# Varying an antibody Fv against a DUF465 domain-containing protein

The target is a DUF465 domain-containing protein from Eubacteriales: MCEMTDLERLAAYDRMYADLLREREQVLSNMERLRAAGKNRGVTYQQLLAQKLTVQNLIGRFEIYGIRET

The starting binder is an antibody Fv, with heavy (HC) and light (LC) variable domains: VH: EVQLVQSGAEVKKPGSSVKVSCKASGGTFKKYAISWVRQAPGQGLEWMGGIIPIVGRTNYAQKFQGRVTITADESTSTAYMELSSLRSEDTAVYYCARAPIFFTGPDSDDPSWGQGTLVTVSS VL: NFMLTQPHSVSESPGKTVTISCTRSSGNILRSEVYWYQQRPGSAPTTVIYRGNKRPSGVPDRFSGSIDSSSNSASLTISGLKTEDEADYYCQSADIFGLIGVFGGGTKLTVL

Modelled complex:
């Protein structure tokens, strides 16, 4: 695949945004699973907190330009 | 280093409007979100609304929807908050605050507050 | 729509540690960011904790923030209390930009 059409490029951007939303939900779900198991004070939980902040910042950049979850 | 300087205190009659300015001295609003927060005498902080100047997008608290208008002029690095149909319960100190919309580093991205503008509404 | 509940007042002696709570009434507190503001009498607020527990320049490391998702709450912890820490403290649950959010009712900290 040497070049994308305009429609293919748009679909790729849309997928990236959708994947960020899905990643946020997976991070939150994993954090709740660790909290429910009493494992919310370890390194894995701290890594998930950092990932949550990163993903929320990336989602926020899309929203600055009017791209919002529906 | 970058200071938010607000316009001076105002005394208004009920039913009138007030427009408070907030200027970034020596800086820009381009990479910031600007919030407006008020505080009635003896009360807590209340969020009114805000603007993202680079795209001109505004958001307002439901309580103020229809009475508040927030704008920004990037050429002068000045944000404005206009509150209409003033009542005595709108007597408060009005603050502007900014926070960065991009992560560039802790020191360069520090949030800041204006000094506040007292608006007194008296009959 | 949700509310943030803070204790009305807390007090503690110089050199000790105090924790100020901020409980969100509905919706997961982790879907937002928590901010903390200090306001001394007659002064504008200043930010002491923002976005992911960061401290602005000039805020000492004895100020720290934390989240307890099981109680849906945030906490501001101030260790090594000094008399200049006597102020009102507000939490805010808002977006990553601090733009769209709700303030708690405030907590008066007295240093005895």
């Amino acid at each position: 695949m040497c070049e994308m059409t305009d429609l293919e490029r748009l679909a790729a951007y849309d997928r990236m945004y959708a994947d960020l939303l899905r990643e946020r939900e997976q991070v939150l779900s994993n954090m709740e699973r660790l909290r429910a198991a009493g494992k919310n004070r370890g390194v894995t939980y701290q890594q998930l907190l950092a990932q949550k902040l990163t993903v929320q910042n990336l989602i926020g950049r899309f929203e600055i330009y009017g791209i919002r979850e529906t | 280093e970058v200071q938010l300087v607000q316009s001076g205190a105002e005394v208004k009659k009920p039913g009138s409007s007030v427009k408070v300015s907030c200027k970034a001295s020596g800086g820009t609003f381009k990479k910031y979100a600007i919030s407006w927060v008020r505080q009635a005498p003896g009360q807590g902080l209340e969020w009114m609304g805000g603007i993202i100047p680079i795209v001109g997008r505004t958001n307002y608290a439901q309580k103020f929807q229809g009475r508040v208008t927030i704008t920004a002029d990037e050429s002068t690095s000045t944000a404005y908050m206009e509150l209409s149909s003033l009542r005595s319960e709108d007597t408060a100190v009005y603050y502007c605050a900014r926070a960065p919309i991009f992560f560039t580093g802790p020191d360069s991205d520090d949030p800041s507050w204006g000094q506040g503008t007292l608006v007194t509404v008296s009959s | 729509n949700f509310m943030l509940t803070q204790p009305h007042s807390v007090s503690e002696s110089p050199g000790k540690t105090v924790t100020i709570s901020c409980t969100r009434s509905s919706g997961n507190i982790l879907r937002s960011e928590v901010y903390w503001y200090q306001q001394r009498p007659g002064s504008a607020p200043t930010t002491v904790i923002y976005r992911g527990n960061k401290r602005p320049s000039g805020v000492p490391d004895r100020f720290s923030g934390s989240i307890d998702s099981s109680s849906n709450s945030a906490s501001l912890t101030i260790s090594g209390l000094k008399t200049e820490d006597e102020a009102d403290y507000y939490c805010q649950s808002a977006d990553i930009f601090g733009l769209i959010g709700v303030f708690g009712g405030g907590t008066k900290l007295t240093v005895l």

The site is mostly helical. It mixes hydrophobic target residues, such as Leu28, Leu49, Leu53 and Ile64, with charged ones, such as Arg24, Glu25, Lys52 and Glu63, while a loop contributes Gly66 and Arg68.

Binder residues carry an HC or LC label, and numbering is sequential along each chain. Every round is compared with the parent, meaning the best design so far. No experiments stand behind these structures or binding outcomes; all are predictions.

## Round 1: LC Glu33Asp and LC Phe97Ala

Together, LC Glu33Asp and LC Phe97Ala are predicted to be unfavorable for binding. The first shortens an acidic side chain in CDR-L1, and the second removes an aromatic ring from CDR-L3. Neither the starting design nor this variant can be placed reliably on the target, so contacts cannot explain the result.

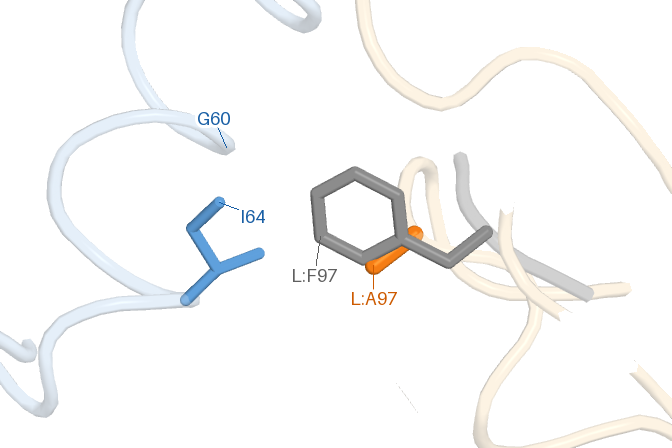
LC Phe97Ala is shown near target Gly60 and Ile64, with the old side chain in gray, the new one in orange and target residues in blue. Each close-up shows one of several predicted models, with close polar atoms joined by dashes; a bond that most other predictions lack is treated as absent in the text.

## Round 2: HC Phe103Tyr and LC Phe97Ala

After HC Phe103Tyr and LC Phe97Ala, the predicted affinity for the target is lower. This time the loss of the CDR-L3 ring accompanies an extra hydroxyl in CDR-H3. The binding geometry remains uncertain, neither replacement can be blamed individually, and the parent stays.

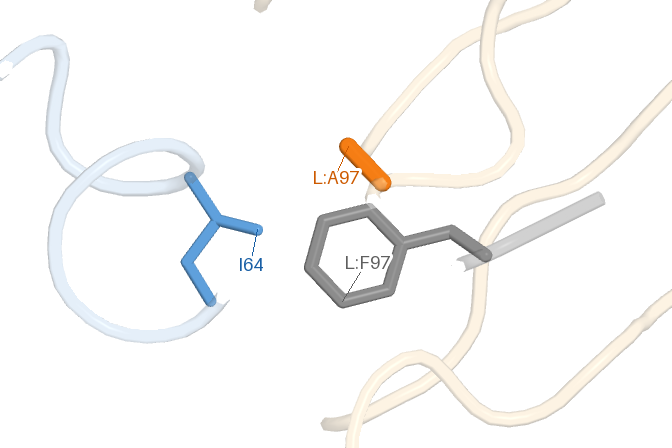
LC Phe97Ala appears beside target Ile64, with the parent overlaid on the variant's pose.

## Round 3: HC Phe102Tyr

With HC Phe102Tyr, the complex is expected to form about as readily as before. Tyrosine preserves the ring at this CDR-H3 position and adds a polar tip. That seems tolerated, although the model is too uncertain to say what the hydroxyl meets. The replacement is not kept.

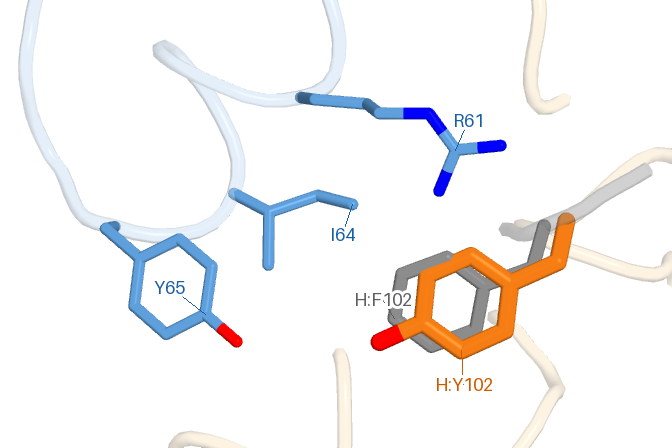
HC Phe102Tyr is drawn with target Arg61, Ile64 and Tyr65.

## Round 4: HC Arg57Asn and LC Arg31Leu

Pairing HC Arg57Asn with LC Arg31Leu is unfavorable for modelled binding, so the parent stands. Two positive charges disappear, giving way to a short amide in CDR-H2 and a hydrophobic side chain in CDR-L1. The lost charge may matter, but neither design offers a dependable structure for checking that idea.

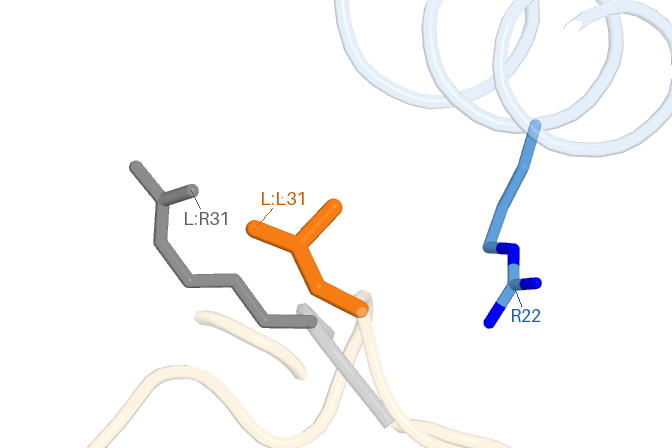
LC Arg31Leu is shown near target Arg22, with the parent superimposed on the variant's pose.

## Round 5: HC Phe102Leu and LC Ser32Gly

After HC Phe102Leu and LC Ser32Gly, computed affinity falls. CDR-H3 trades a flat ring for a smaller branched group, while CDR-L1 loses a hydroxyl and gains backbone freedom. With the binder's placement still unresolved, the cause is open, and both replacements are dropped.

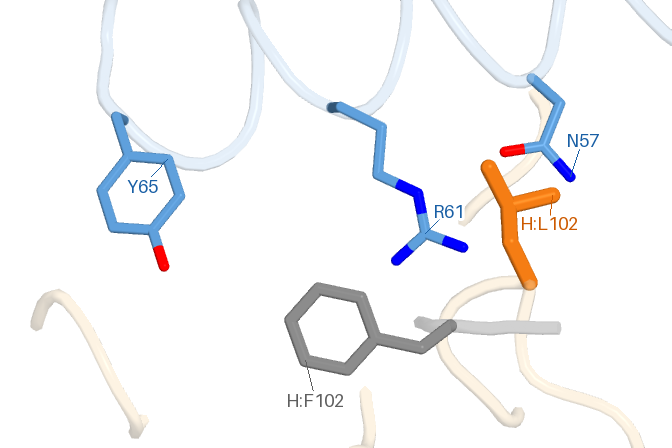
HC Phe102Leu appears with target Asn57, Arg61 and Tyr65.

## Round 6: LC Arg31Glu and LC Phe97Val

If the binder takes on LC Arg31Glu and LC Phe97Val, its complex is predicted to form less readily. One replacement reverses a charge in CDR-L1, and the other shrinks a hydrophobic side chain in CDR-L3. Again there are no trustworthy contacts to interpret, and the starting design remains the parent.

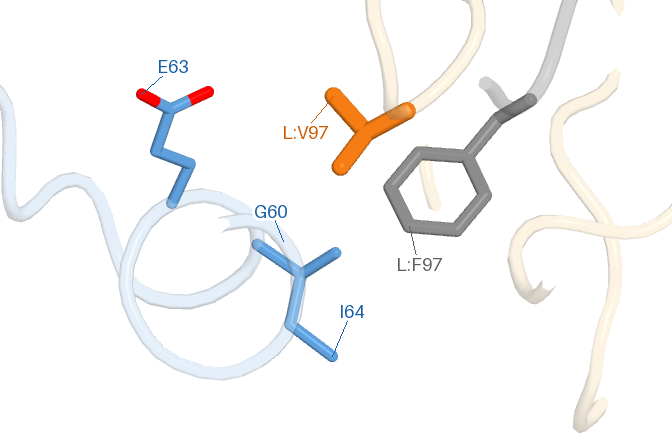
LC Phe97Val is drawn with target Gly60, Glu63 and Ile64, with the parent overlaid on the variant's pose.

## Round 7: LC Gly52Asp and LC Gly98Arg

LC Gly52Asp with LC Gly98Arg is predicted to be strongly favorable for binding. Unlike its parent, this variant settles into a well-defined position. In CDR-L2, LC Asp52 rests against target Leu49 and forms a salt bridge with target Lys52. In CDR-L3, LC Arg98 forms salt bridges with target Glu63 and Glu69.

Glycine has no side chain to offer these charged partners, so the new ion pairs plausibly anchor the binder at two separate points. Their individual shares are unknown, and both carry forward.

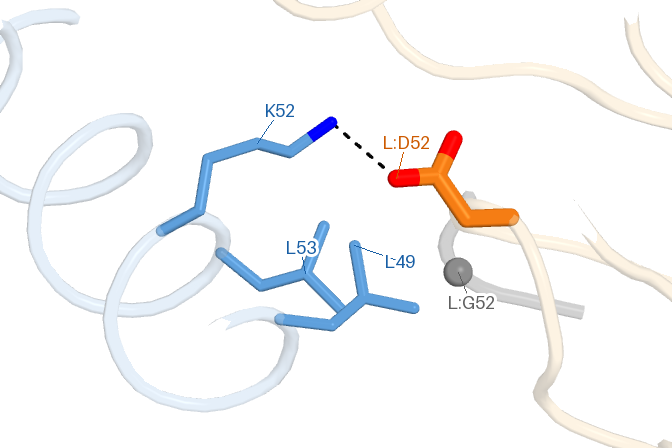
LC Gly52Asp is shown with target Leu49, Lys52 and Leu53.

## Round 8: LC Phe97Ile

After LC Phe97Ile, the expected affinity is lower. The CDR-L3 phenylalanine lies across target Asn57, Gly60 and Ile64; isoleucine keeps the last two but exchanges Asn57 for Glu63. HC Ile101 and HC Phe102 also gain contact with target Ile64, so the contacts alone do not explain the decline. A side chain that branches close to its backbone may fit this helical surface less comfortably. The parent stays.

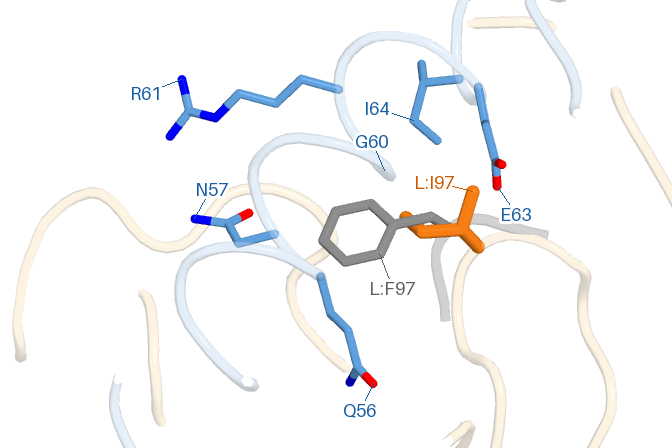
LC Phe97Ile appears among target Gln56, Asn57, Gly60, Arg61, Glu63 and Ile64.

## Round 9: LC Lys54Asn

With LC Lys54Asn, the complex is predicted to form more readily. This CDR-L2 residue only grazes target Leu53 in either form, so direct contact offers no explanation. Removing a positive charge from the loop that engages target Lys52 might ease longer-range repulsion. The variant becomes the parent.

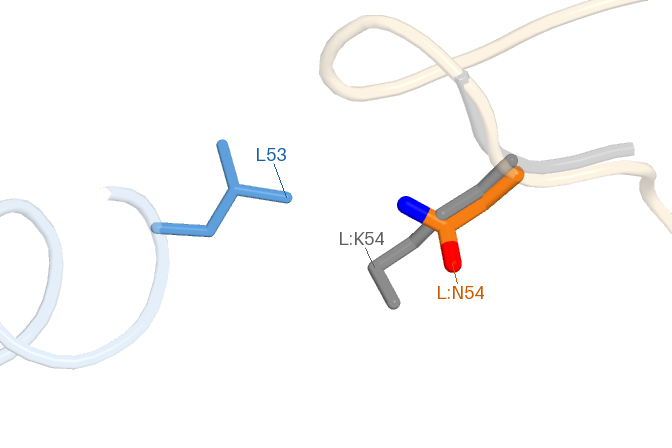
LC Lys54Asn is drawn beside target Leu53.

## Round 10: LC Leu30Phe and LC Arg51Lys

Combining LC Leu30Phe and LC Arg51Lys is highly unfavorable for predicted binding. In the parent, LC Leu30 of CDR-L1 nestles against target Leu28, Met31 and Lys52, and its backbone hydrogen-bonds to that lysine. LC Arg51 of CDR-L2 lies against target Leu53 and hydrogen-bonds to its backbone.

The variant no longer has a reliable binding position and is set aside. Phenylalanine may be too bulky, or lysine may lack arginine's reach and hydrogen-bonding geometry, but this round cannot separate the two.

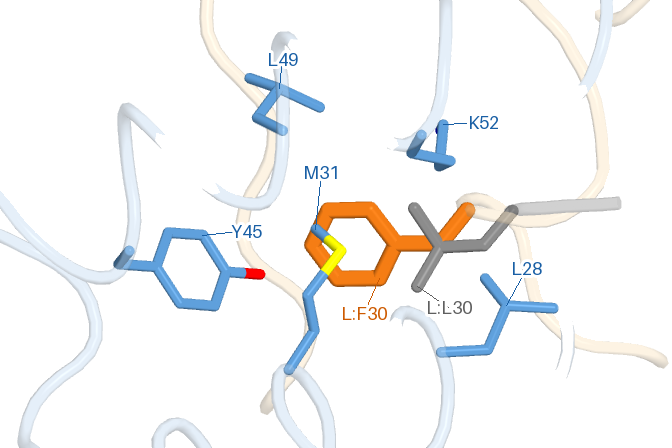
LC Leu30Phe is shown with target Leu28, Met31, Tyr45, Leu49 and Lys52.

## Round 11: LC Asp95Asn and LC Phe97Ala

After LC Asp95Asn and LC Phe97Ala, both in CDR-L3, the computed affinity is higher. LC Asp95 holds a negative charge close to target Glu63, whereas neutral asparagine merely brushes it, which probably relieves repulsion. LC Ala97 keeps the ring's contact with target Gly60 but gives up Asn57 and Ile64.

Packing shifts elsewhere too: HC Ile101 meets target Ile64 as HC Val55 leaves it, LC Arg31 meets target Arg24, and LC Arg98 settles against target Glu63. The alanine also appears in the poorer pairs of rounds 1 and 2, but on a different parent, so neither replacement can claim the gain alone. Both are kept.

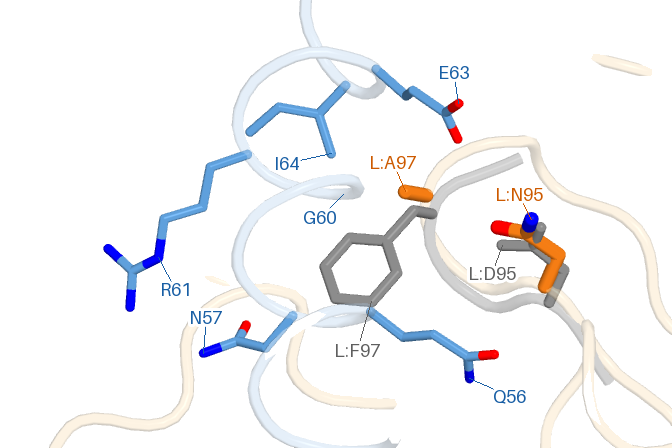
LC Phe97Ala and LC Asp95Asn appear with target Gln56, Asn57, Gly60, Arg61, Glu63 and Ile64.

## Round 12: HC Arg57Tyr and LC Arg31Lys

If the binder undergoes HC Arg57Tyr and LC Arg31Lys, its complex is expected to form much less readily. HC Arg57 in CDR-H2 hydrogen-bonds to the backbone of target Glu63 and Ile64 and touches Gly66, despite lying near the positive target Arg68. Tyrosine only leans against Arg68.

In CDR-L1, LC Lys31 preserves the salt bridge to target Glu25 and the contact with Leu28, but leaves Arg24. LC Asn53 gains packing against target Leu49, while LC Arg98 loses its packing against Glu63. The missing backbone hydrogen bonds are a plausible cost, though the replacements are not tested separately. Neither is kept.

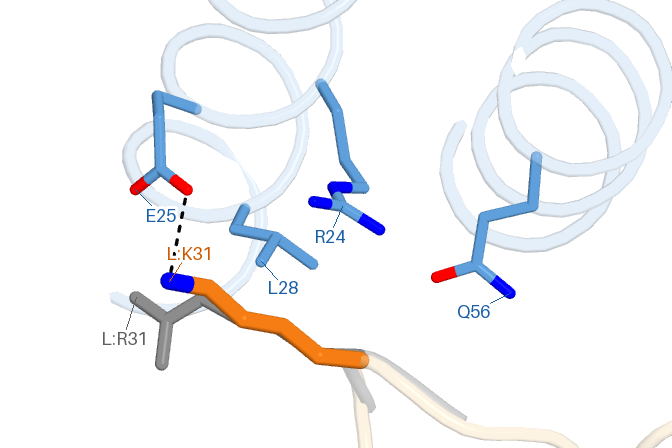
LC Arg31Lys is drawn with target Arg24, Glu25, Leu28 and Gln56.

## Round 13: LC Ser32Gly

LC Ser32Gly is modelled as unfavorable for binding. This CDR-L1 residue hydrogen-bonds to target Lys52 through its own backbone, and glycine retains that bond. LC Arg31 loses its packing against target Arg24, while LC Arg98 picks up a salt bridge to target Glu69. These contacts give no clear cause; glycine may simply make the loop too flexible. The serine stays.

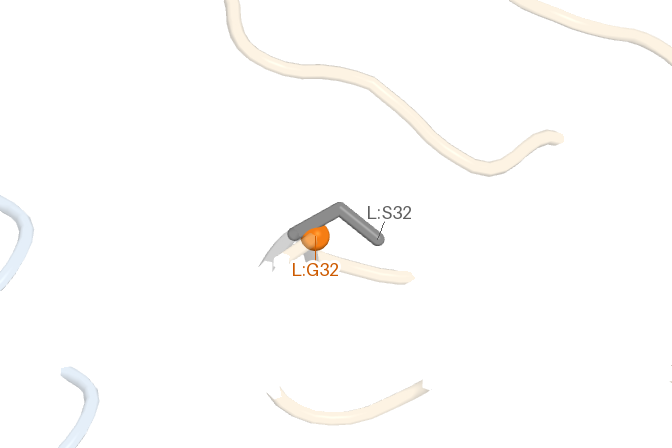
LC Ser32Gly is shown with no target residue near enough to draw.

## Round 14: LC Asp52Arg and LC Arg98Pro

After LC Asp52Arg and LC Arg98Pro, the predicted affinity is far lower. In the parent, LC Asp52 touches target Leu49 and pairs with Lys52, while LC Arg98 pairs with target Glu63 and lies against both it and the like-charged Arg68.

The variant cannot be positioned with confidence. Arginine in CDR-L2 would probably repel target Lys52, and proline can make no salt bridge and may distort CDR-L3. Either could contribute, and the parent is retained.

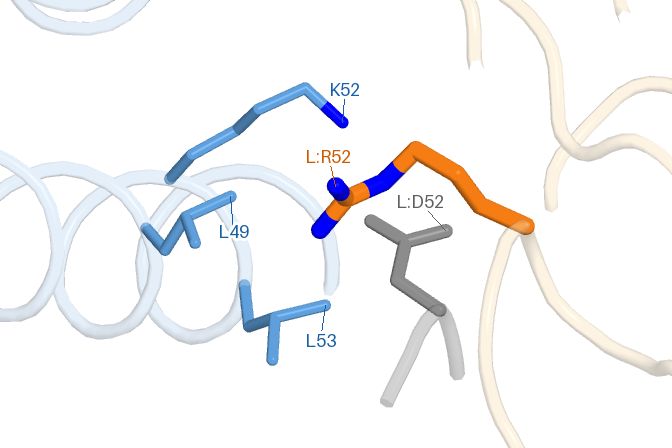
LC Asp52Arg appears with target Leu49, Lys52 and Leu53.

## Round 15: HC Phe103Val and LC Arg51Tyr

With HC Phe103Val and LC Arg51Tyr, the modelled complex forms far less readily. In CDR-H3, the ring's packing against target Asn57 gives way to a hydrogen bond from the valine backbone. In CDR-L2, tyrosine only skims target Leu53 and Asn57, losing arginine's packing and its hydrogen bond to the Leu53 backbone.

HC Phe102 now reaches target Asn57, and LC Asp52 gains contact with target Leu53 as LC Glu33 loses it. These adjustments apparently fail to compensate, and neither replacement is kept.

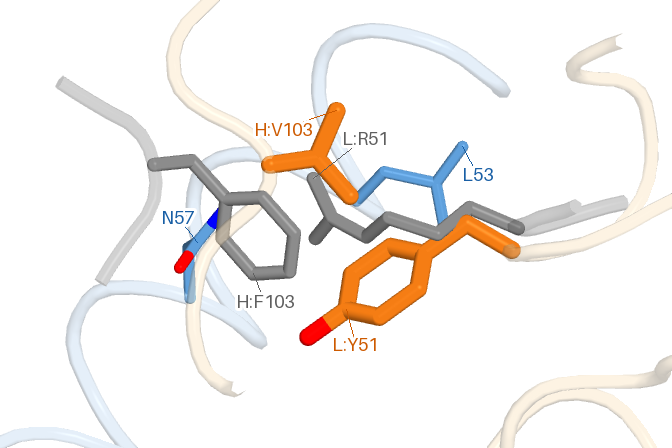
LC Arg51Tyr and HC Phe103Val are drawn with target Leu53 and Asn57.

## The resulting design

The best design overall comes from round 11 and is predicted to bind far better than the start. It carries LC Gly52Asp, LC Lys54Asn, LC Asp95Asn, LC Phe97Ala and LC Gly98Arg.

Its sequence is: VH: EVQLVQSGAEVKKPGSSVKVSCKASGGTFKKYAISWVRQAPGQGLEWMGGIIPIVGRTNYAQKFQGRVTITADESTSTAYMELSSLRSEDTAVYYCARAPIFFTGPDSDDPSWGQGTLVTVSS VL: NFMLTQPHSVSESPGKTVTISCTRSSGNILRSEVYWYQQRPGSAPTTVIYRDNNRPSGVPDRFSGSIDSSSNSASLTISGLKTEDEADYYCQSANIARLIGVFGGGTKLTVL

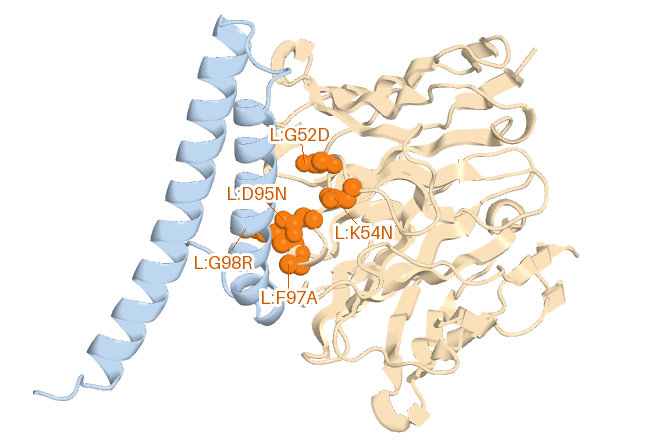
The whole final complex shows the target in pale blue, the binder in pale orange and side chains that differ from the start as orange spheres.

## What this target wants from a binder

The predictions favor matched charges across the site: an acid at LC 52 for target Lys52, arginine at LC 98 for target Glu63, and a basic residue at LC 31 for target Glu25. They also favor designs that keep arginine at HC 57 and LC 51, where its long side chain hydrogen-bonds to the target backbone.

Hydrophobic packing fills out the modelled interface. LC Leu30 fits against target Leu28 and Met31, while HC Ile52, HC Ile101 and HC Phe102 gather around target Ile64. HC Val55 meets target Tyr65, and HC Phe103 covers target Asn57. Neutral asparagine is preferred over lysine at LC 54, and asparagine at LC 95 is favored together with a small alanine at LC 97.

Single replacements argue against glycine at LC 32 and isoleucine at LC 97. The largest predicted losses come from pairs, so blame is less certain, but each alters a residue that supplies a salt bridge or a hydrogen bond to the target backbone. The predictions favor leaving those interactions intact.